The target is a bacterial response regulatory domain-containing protein: MSNIVLLEIEEDIRLAAQIVAKNRGIVLKVYADYADYKNHTAEDDKVCSSDESESRQHNFHYIKKPYTAHQLLELISTLG

The starting binder is an antibody Fv: VH: QVQLVQSGGEVKKPGASVKVSCKASGYTSTMRNMSWVRQAPGQGLEWMGWILNIIDFTKYAQKVQGRVSMTIDTHTSTANMELRSLRSDDTAVYYCAKPVLDPDSTDGNISLGVWGQGTTVTVSS VL: DVVMTQSPLSLPVTLGQPASISCRSSQSLLDSDGNNYLSWFQQRPGQSPRRLIYKVSNRASGVPDRFSGSGSGTDFTLKISRVEAEDVGVYYCMQYVQLPLTFGGGTKVEIK

Predicted structure:
């Protein structure tokens, strides 16, 4: 089963994202950036990032800031 | 580098209200959540509640539910906790404490990281 | 609510000797992600609490390696391998597997 991963530099946004996902029954892993995430990768992870260059470099899905909880949940639903 | 600086101590009569403020300094991103803990004289720590205003989330401890309000002013990086209808057993040191998300957690569980210096609230006749 | 019980209430120790503090929870602190959610805090006399340990065994930044945590489920331990004068204070465990967050009653560490 694939994990859904969000890379987001702002901790309070990472926390909010994880709570919103949990309320919808979605397991969301969160990390600050790729440097943090690279030591926790798993096979078939579905990754989105709020940093455009990071997303391009690693072929991650990109979510442009500012984004709402609704926009994040819409993206997550298309991944999973 | 983040420090939480709280407002000064207060003496109140039963039935009054108190507002304790907690200002973040050295914080480079917008402050969006805060937890509050109190400690009665000579006693342990008691969690009071948590606000995460990004998603309009607030949760209060049952003992203070209905008497407490928590807000965050993001422009001034200041969290406020108001406790109404004060009783003598509300005498305590009140702390703000910044919730933190631990690495490799998936359930939105928060611990408490940086704490303010505490604000003594004394409720007496 | 999850009840947290610490022992002992008071722990006199000799400088340079080990210290051990027990924390027990009324229900498992293991969550669906396989983590146990328990933190330890130190409160020196006249000061605010300071986080020492998160998720049972992980030291917070700047915490000396003489502090270690262990345990799972409902039984947890904080150890200080060699007590120093600056370790005097009250130690609290806290569960954060569910709200409300709840603390143990505290263990006062003193130099004898």
């Amino acid at each position: 089963m694939s994990n859904i991963v969000l890379l987001e530099i702002e901790e309070d946004i990472r926390l909010a994202a994880q709570i919103v996902a949990k309320n919808r029954g979605i397991v969301l892993k969160v990390y600050a950036d790729y440097a943090d995430y690279k030591n926790h990768t798993a096979e078939d992870d579905k990754v989105c990032s709020s940093d455009e260059s990071e997303s391009r470099q690693h072929n991650f899905h990109y979510i442009k800031k500012p984004y709402t909880a609704h926009q994040l949940l819409e993206l997550i639903s298309t991944l999973g | 580098q983040v420090q939480l600086v709280q407002s000064g101590g207060e003496v109140k009569k039963p039935g009054a209200s108190v507002k304790v403020s907690c200002k973040a300094s050295g914080y480079t991103s917008t402050m969006r959540n805060m937890s509050w803990v109190r400690q009665a004289p000579g006693q342990g720590l008691e969690w009071m509640g948590w606000i995460l205003n990004i998603i309009d989330f607030t949760k209060y401890a049952q003992k203070v539910q209905g008497r407490v309000s928590m807000t965050i002013d993001t422009h001034t990086s200041t969290a406020n906790m108001e406790l109404r209808s004060l009783r003598s057993d509300d005498t305590a040191v009140y702390y703000c404490a910044k919730p933190v998300l631990d690495p490799d957690s998936t359930d939105g569980n928060i611990s408490l990281g940086v704490w303010g210096q505490g604000t003594t609230v004394t409720v007496s006749s | 609510d999850v009840v947290m019980t610490q022992s002992p209430l008071s722990l006199p120790v000799t400088l340079g000797q080990p210290a051990s503090i027990s924390c027990r929870s009324s229900q498992s602190l293991l969550d669906s992600d396989g983590n146990n959610y328990l933190s330890w805090f130190q409160q020196r006399p006249g000061q605010s609490p300071r986080r020492l340990i998160y998720k049972v065994s992980n030291r917070a930044s700047g915490v000396p390696d003489r502090f270690s945590g262990s345990g799972s489920g409902t039984d947890f331990t904080l150890k200080i391998s060699r007590v120093e004068a600056e370790d005097v204070g009250v130690y609290y465990c806290m569960q954060y597997v569910q709200l409300p967050l709840t603390f143990g009653g505290g263990t006062k560490v003193e130099i004898k």

The site centres on a target helix running from E11 to N23, with E10, V30, Y67, T68, A69 and L72 nearby. The helix is acidic at one end (E11, D12), largely hydrophobic in the middle (L15, A16, I19, V20) and polar at the other end (K22, N23). Target residues carry no prefix, while H: and L: mark the binder's heavy and light chains, each numbered sequentially.

In the starting design, H:R32 and H:K98 form salt bridges with E10 and D12 respectively. CDR-H2 covers the hydrophobic middle, and CDR-H3 runs alongside R14, L15, Q18 and K22. All complexes here are models, and every binding outcome is predicted from them rather than measured.

## Mutant 1: H:S29G

With H:S29G in CDR-H1, computed binding goes up. Serine and glycine both only graze E10, but H:T30 gains a backbone hydrogen bond to E10 and H:N33 gains one to D12, while some CDR-H2 packing is lost. Glycine may help this version of the loop settle against the acidic end. This mutant becomes the parent sequence.

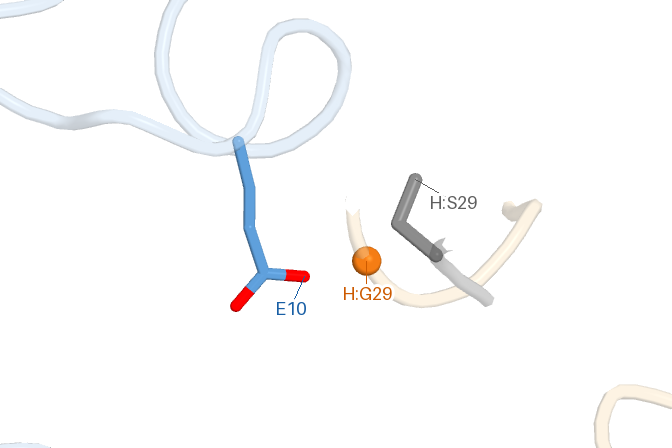
H:S29G beside E10, with the old side chain in gray, the new one in orange and target residues in blue. Only one of the repeated predictions is pictured each time, with dashes for its possible hydrogen bonds; the text follows the consensus of the predictions, so the two can differ.

## Mutant 2: H:I54V, L:L99E

Pairing H:I54V in CDR-H2 with L:L99E in CDR-L3 sends computed binding down. The shorter valine rests against D12 and A16 instead of I13, and H:D107 loses its packing against K22. Neither residue at L:99 holds a target contact, so the new charge may sit near the interface without a partner. The parent sequence stays.

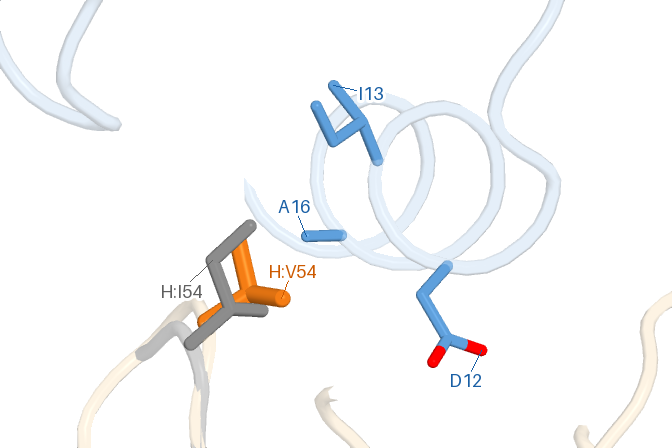
H:I54V with D12, I13 and A16.

## Mutant 3: H:I54V, H:L101Y

Computed binding goes down sharply when H:I54V is combined with H:L101Y in CDR-H3. Valine keeps the I13 contact, but tyrosine meets only L15, where leucine met both L15 and Q18. The pose shifts, and the backbone hydrogen bonds gained in mutant 1 disappear. The larger ring may fit poorly in this setting, though its effect is not isolated.

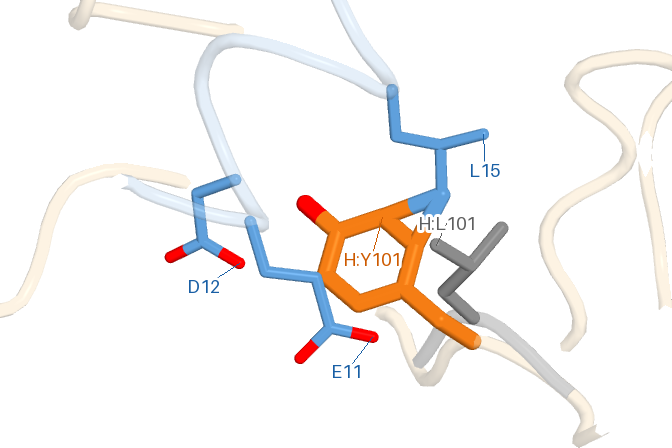
H:L101Y with E11, D12 and L15, the old binder overlaid on the new pose.

## Mutant 4: H:I55L, H:L101Y

H:I55L in CDR-H2, together with H:L101Y, takes computed binding far down. Isoleucine at H:55 only brushes the helix, whereas leucine lies against A16, A17, V20, Y67, T68 and A69. Against that, tyrosine again lacks the Q18 contact, and backbone hydrogen bonds from H:T30 to E10 and H:D107 to K22 are lost. Richer packing in one loop apparently cannot offset losses in the others.

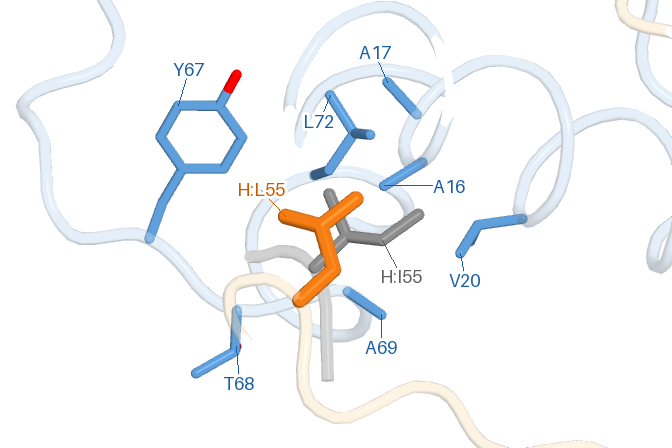
H:I55L with A16, A17, V20, Y67, T68, A69 and L72, the old binder overlaid on the new pose.

## Mutant 5: H:V100I

H:V100I in CDR-H3 leaves computed binding about level. The added methyl group turns a glancing contact with E11 into a firmer one, but hydrocarbon against a charged residue probably offers little. The substitution is not kept.

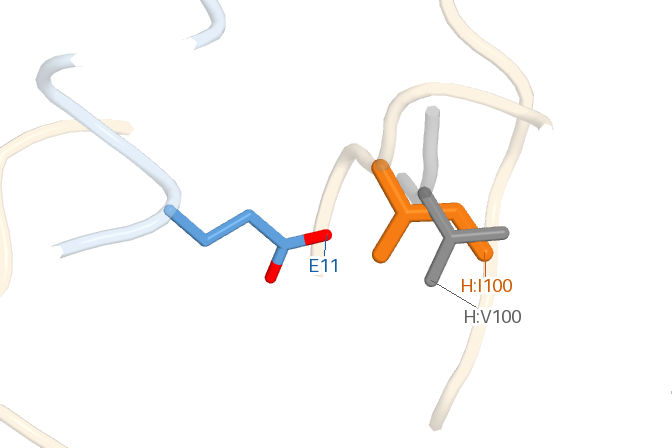
H:V100I next to E11.

## Mutant 6: H:I55L, H:L101Y, H:D107N

Under H:I55L, H:L101Y and H:D107N, computed binding goes down. Leucine again reaches from the helix to A69, and tyrosine contacts L15 and V30. The neutral asparagine gives up the aspartate's salt bridge and backbone hydrogen bond to K22. Even so, the drop is smaller than in mutant 4, suggesting that this salt bridge is not decisive. The parent sequence still carries only H:S29G.

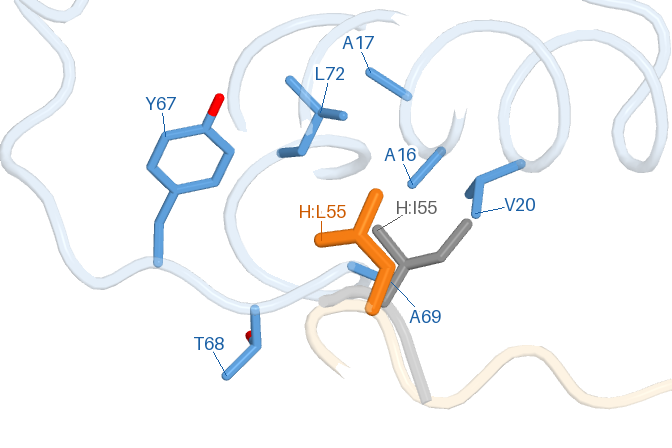
H:I55L near A16, A17, V20 and A69, with the old binder superposed on the new pose.

## Mutant 7: H:Y27D, H:G29I, H:I110L

The combination of H:Y27D and H:G29I in CDR-H1 with H:I110L in CDR-H3 drives computed binding steeply down. In the parent sequence, H:Y27 hydrogen-bonds to D12, H:G29 skims E10 and H:I110 leans on L15. The mutant cannot be placed reliably on the target, so its contacts are unknown. Repulsion between the new aspartate and D12 is plausible, but any of the substitutions could be responsible.

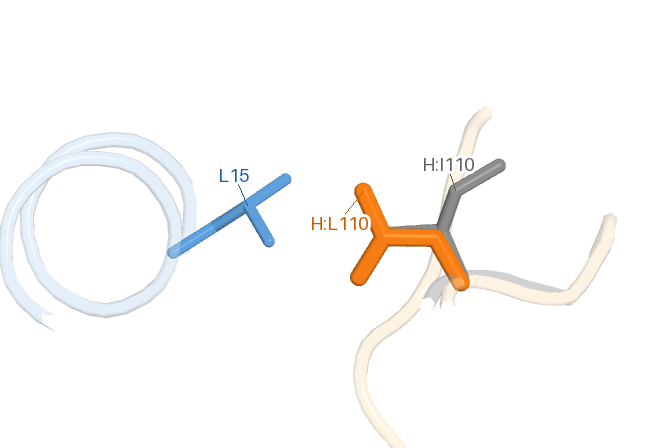
H:I110L and L15, with the mutant overlaid on the earlier design's pose.

## Mutant 8: H:I54V, H:I55L, L:L99E

When H:I54V, H:I55L and L:L99E come together, computed binding goes up. The pose shifts, with valine retaining I13. Leucine replaces isoleucine's faint contacts with packing against A16, A17, Y67, T68 and A69, and its backbone hydrogen-bonds to that of A69. At L:99, previously out of contact, glutamate accepts a hydrogen bond from N23.

Only H:I55L separates this mutant from mutant 2, so leucine makes the difference in this background. It branches farther from the backbone than isoleucine, which may let it fit between the helix and the Y67 to A69 segment. All three substitutions enter the parent sequence.

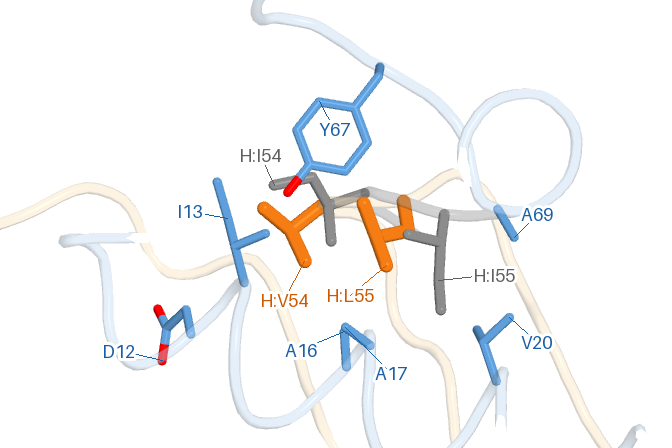
H:I55L and H:I54V with D12, I13, A16, A17, V20, Y67 and A69, the old binder overlaid on the new pose.

## Mutant 9: H:L101Y

Made alone on the new parent sequence, H:L101Y moves computed binding up. Leucine here only skirts E11, R14 and L15. Tyrosine lies against all of them, extends to V30 and hydrogen-bonds to R14. Meanwhile H:R32 takes over the D12 salt bridge from H:K98.

The same substitution is part of the unsuccessful mutants 3, 4 and 6. A likely reading is that the shifted pose leaves room that a long aromatic side chain with a polar tip can fill. H:Y101 is carried forward.

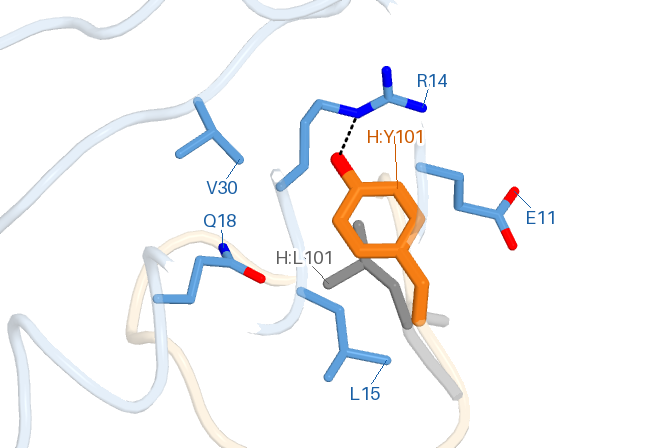
H:L101Y among E11, R14, L15, Q18 and V30.

## Mutant 10: H:R32L, H:V100S, H:N109Y

Computed binding goes far down with H:R32L, H:V100S and H:N109Y. Leucine at H:32 loses arginine's salt bridges to E10 and D12 and finds no lasting replacement. Tyrosine at H:109 trades a hydrogen bond to K22 for packing against Q18, while H:100 stays marginal. Removing positive charge from the acidic end is a likely cost, though it is not tested alone.

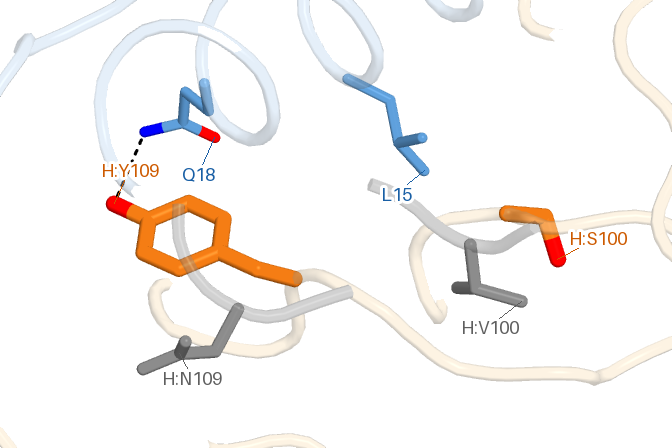
H:N109Y and H:V100S with L15 and Q18, the old binder overlaid on the new pose.

## Mutant 11: H:I110S

H:I110S brings computed binding down. Isoleucine spans L15 and I19, whereas serine reaches only L15. A small polar side chain probably leaves this hydrophobic patch less well covered, and the parent sequence keeps isoleucine.

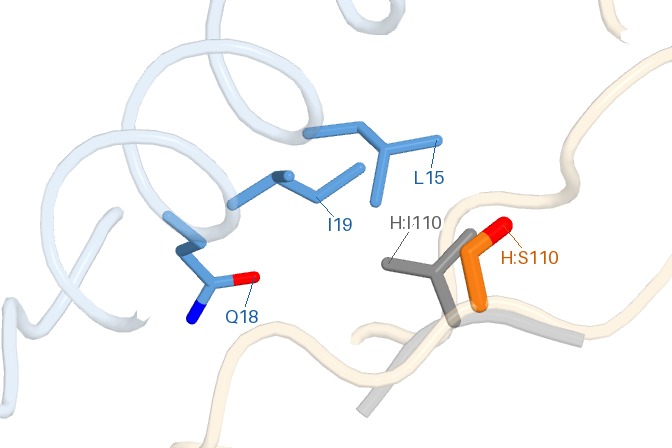
H:I110S with L15, Q18 and I19.

## Mutant 12: H:G29S, H:G113D

With H:G29S restoring the original serine and H:G113D added in CDR-H3, computed binding goes up. Neither position holds a target contact before or after, so direct contacts do not explain the gain. The effect may be indirect: H:Y101 gives up its packing against R14 and V30 and now hydrogen-bonds to Q18 and the backbone of R14 and L15. Both substitutions join the parent sequence, their separate contributions unknown.

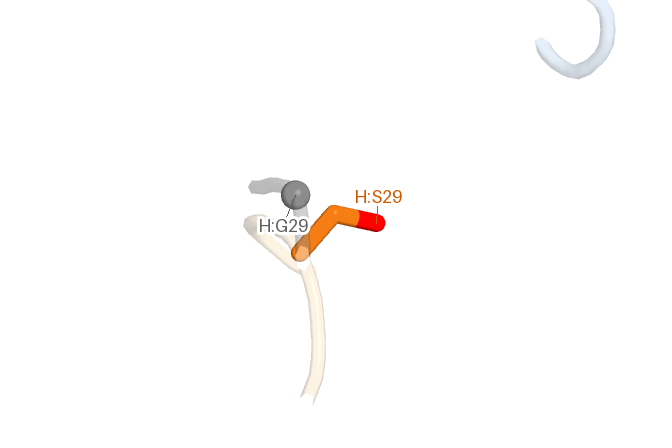
H:G29S, with no target residue near enough to draw.

## Mutant 13: H:L52F

After H:L52F in CDR-H2, computed binding goes down sharply. Phenylalanine keeps leucine's contacts with A16 and I19 and adds L15. However, H:P99 loses L15, and H:T106 loses both V30 and its backbone hydrogen bond to Q18. The ring seems too bulky to sit here without disturbing other contacts.

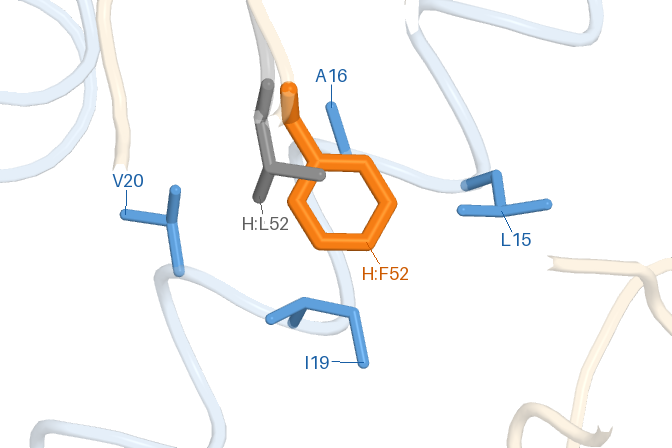
H:L52F against L15, A16, I19 and V20.

## Mutant 14: H:L52W, H:Y101Q

Together, H:L52W and H:Y101Q push computed binding far down. Tryptophan adds L15 to leucine's contacts, but H:F57 comes away from N23 and A69. Glutamine preserves the L15 contact and the hydrogen bond to Q18, while losing tyrosine's packing against E11 and Q18 and its bonds to the helix backbone. Either substitution could account for the drop.

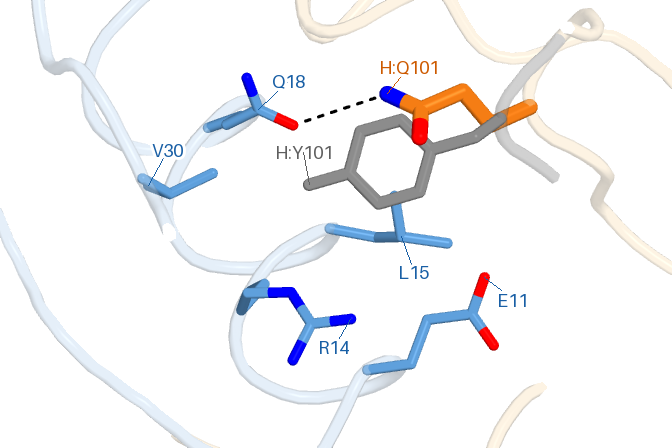
H:Y101Q with E11, R14, L15, Q18 and V30.

## Mutant 15: H:L52G, H:T106V

Computed binding goes steeply down for H:L52G with H:T106V. Glycine has no side chain to cover A16 and I19, probably leaving a gap in the middle of the interface. In CDR-H3, valine contacts K29 instead of V30, and the backbone hydrogen bond to Q18 is lost. The two effects cannot be separated.

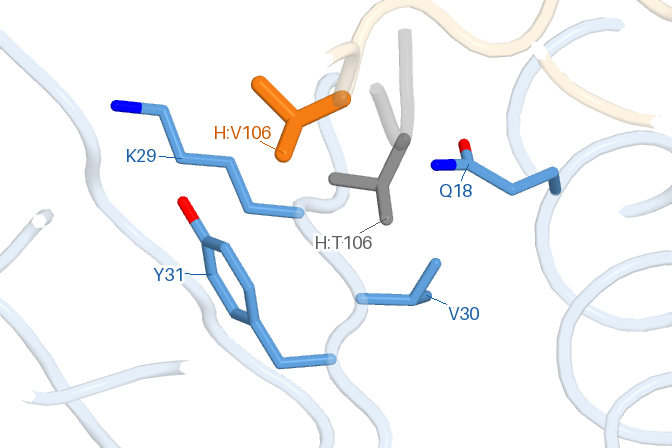
H:T106V with Q18, K29, V30 and Y31, the old binder overlaid on the new pose.

## Mutant 16: H:L55G, H:F57M, L:E99D

Combining H:L55G, H:F57M and L:E99D takes computed binding down by a wide margin. Glycine keeps only faint contact with Y67, T68 and A69, losing leucine's helix packing and backbone bond to A69. Methionine retains V20 and A69 but not N23, and the shorter aspartate no longer hydrogen-bonds to N23. Each substitution removes contacts, and all may contribute.

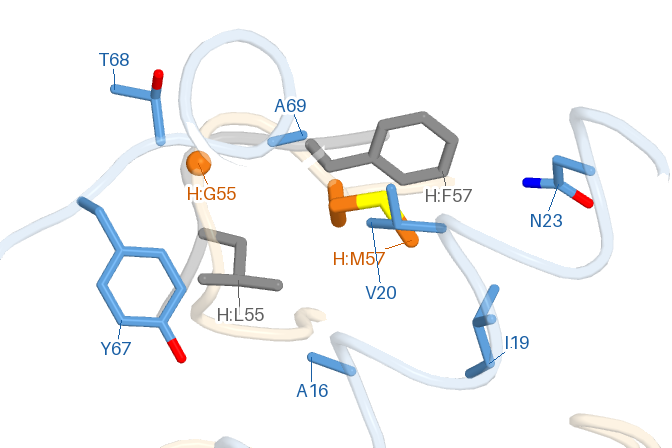
H:L55G and H:F57M with A16, I19, V20, N23, Y67, T68 and A69.

## Mutant 17: H:Y101L, L:V97T, L:E99L

With H:Y101L, L:V97T and L:E99L, computed binding goes down heavily. The restored leucines still touch the target, H:L101 at R14 and L15 and L:L99 at N23, but their side chains cannot hydrogen-bond. Position L:97 keeps its backbone bond to K22. The lost polar contacts at H:101 and L:99 are therefore the likelier cause.

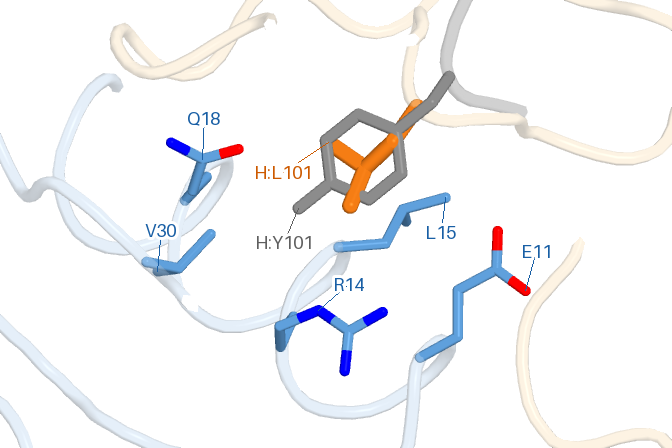
H:Y101L with E11, R14, L15, Q18 and V30.

## Mutant 18: H:L52W

On its own, H:L52W sends computed binding far down. The indole touches L15 as well as A16 and I19, but H:F57 loses N23 and A69, and H:N33 loses its bond to the D12 backbone. These losses match those of mutant 14, suggesting that bulk at H:52 is enough to unseat neighbouring residues. The parent sequence is unchanged.

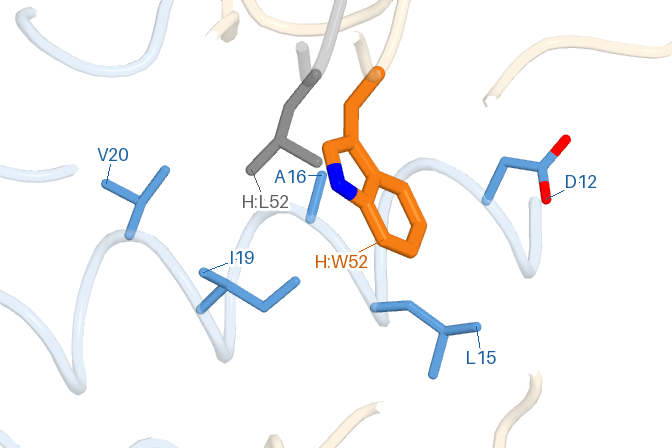
H:L52W with D12, L15, A16, I19 and V20.

## The resulting design

The best design overall is mutant 12: VH: QVQLVQSGGEVKKPGASVKVSCKASGYTSTMRNMSWVRQAPGQGLEWMGWILNVLDFTKYAQKVQGRVSMTIDTHTSTANMELRSLRSDDTAVYYCAKPVYDPDSTDGNISLDVWGQGTTVTVSS VL: DVVMTQSPLSLPVTLGQPASISCRSSQSLLDSDGNNYLSWFQQRPGQSPRRLIYKVSNRASGVPDRFSGSGSGTDFTLKISRVEAEDVGVYYCMQYVQEPLTFGGGTKVEIK

It differs from the start by H:I54V, H:I55L, H:L101Y, H:G113D and L:L99E. Its computed binding is far above that of the starting design, and its interface is modelled with confidence.

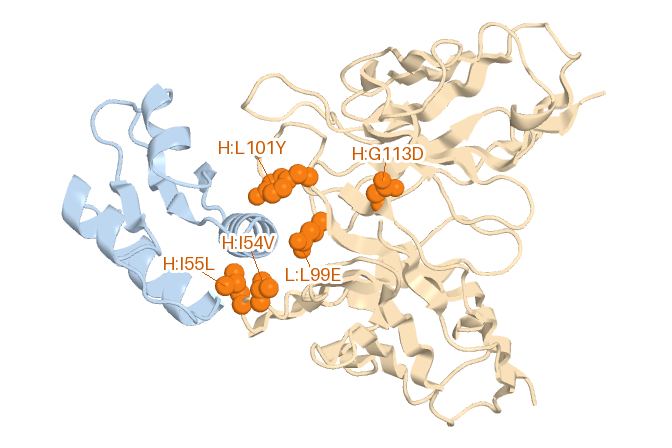
The whole final complex, with the target in pale blue, the binder in pale orange and side chains that differ from the start as orange spheres.

## What this target wants

Over the hydrophobic middle of the helix, the predictions favor aliphatic side chains of matched size. Leucine at H:55 links A16 and A17 to the Y67 to A69 segment, leucine at H:52 covers A16 and I19, and isoleucine at H:110 spans L15 and I19. H:F57 extends this surface to V20 and A69.

Around that core they favor polar partners: arginine at H:32 for E10 and D12, asparagine at H:109 for K22 and glutamate at L:99 for N23, although the evidence for these comes from combined substitutions. Tyrosine at H:101 supplies both packing and hydrogen bonds, but its predicted benefit appears only with H:V54, H:L55 and L:E99 in place.

The predictions argue against aromatic residues at H:52, serine at H:110, and combinations that reduce H:52 or H:55 to glycine or strip away the polar partners. They favor a side chain that fills space while leaving its neighbours seated over one that merely touches more of the target.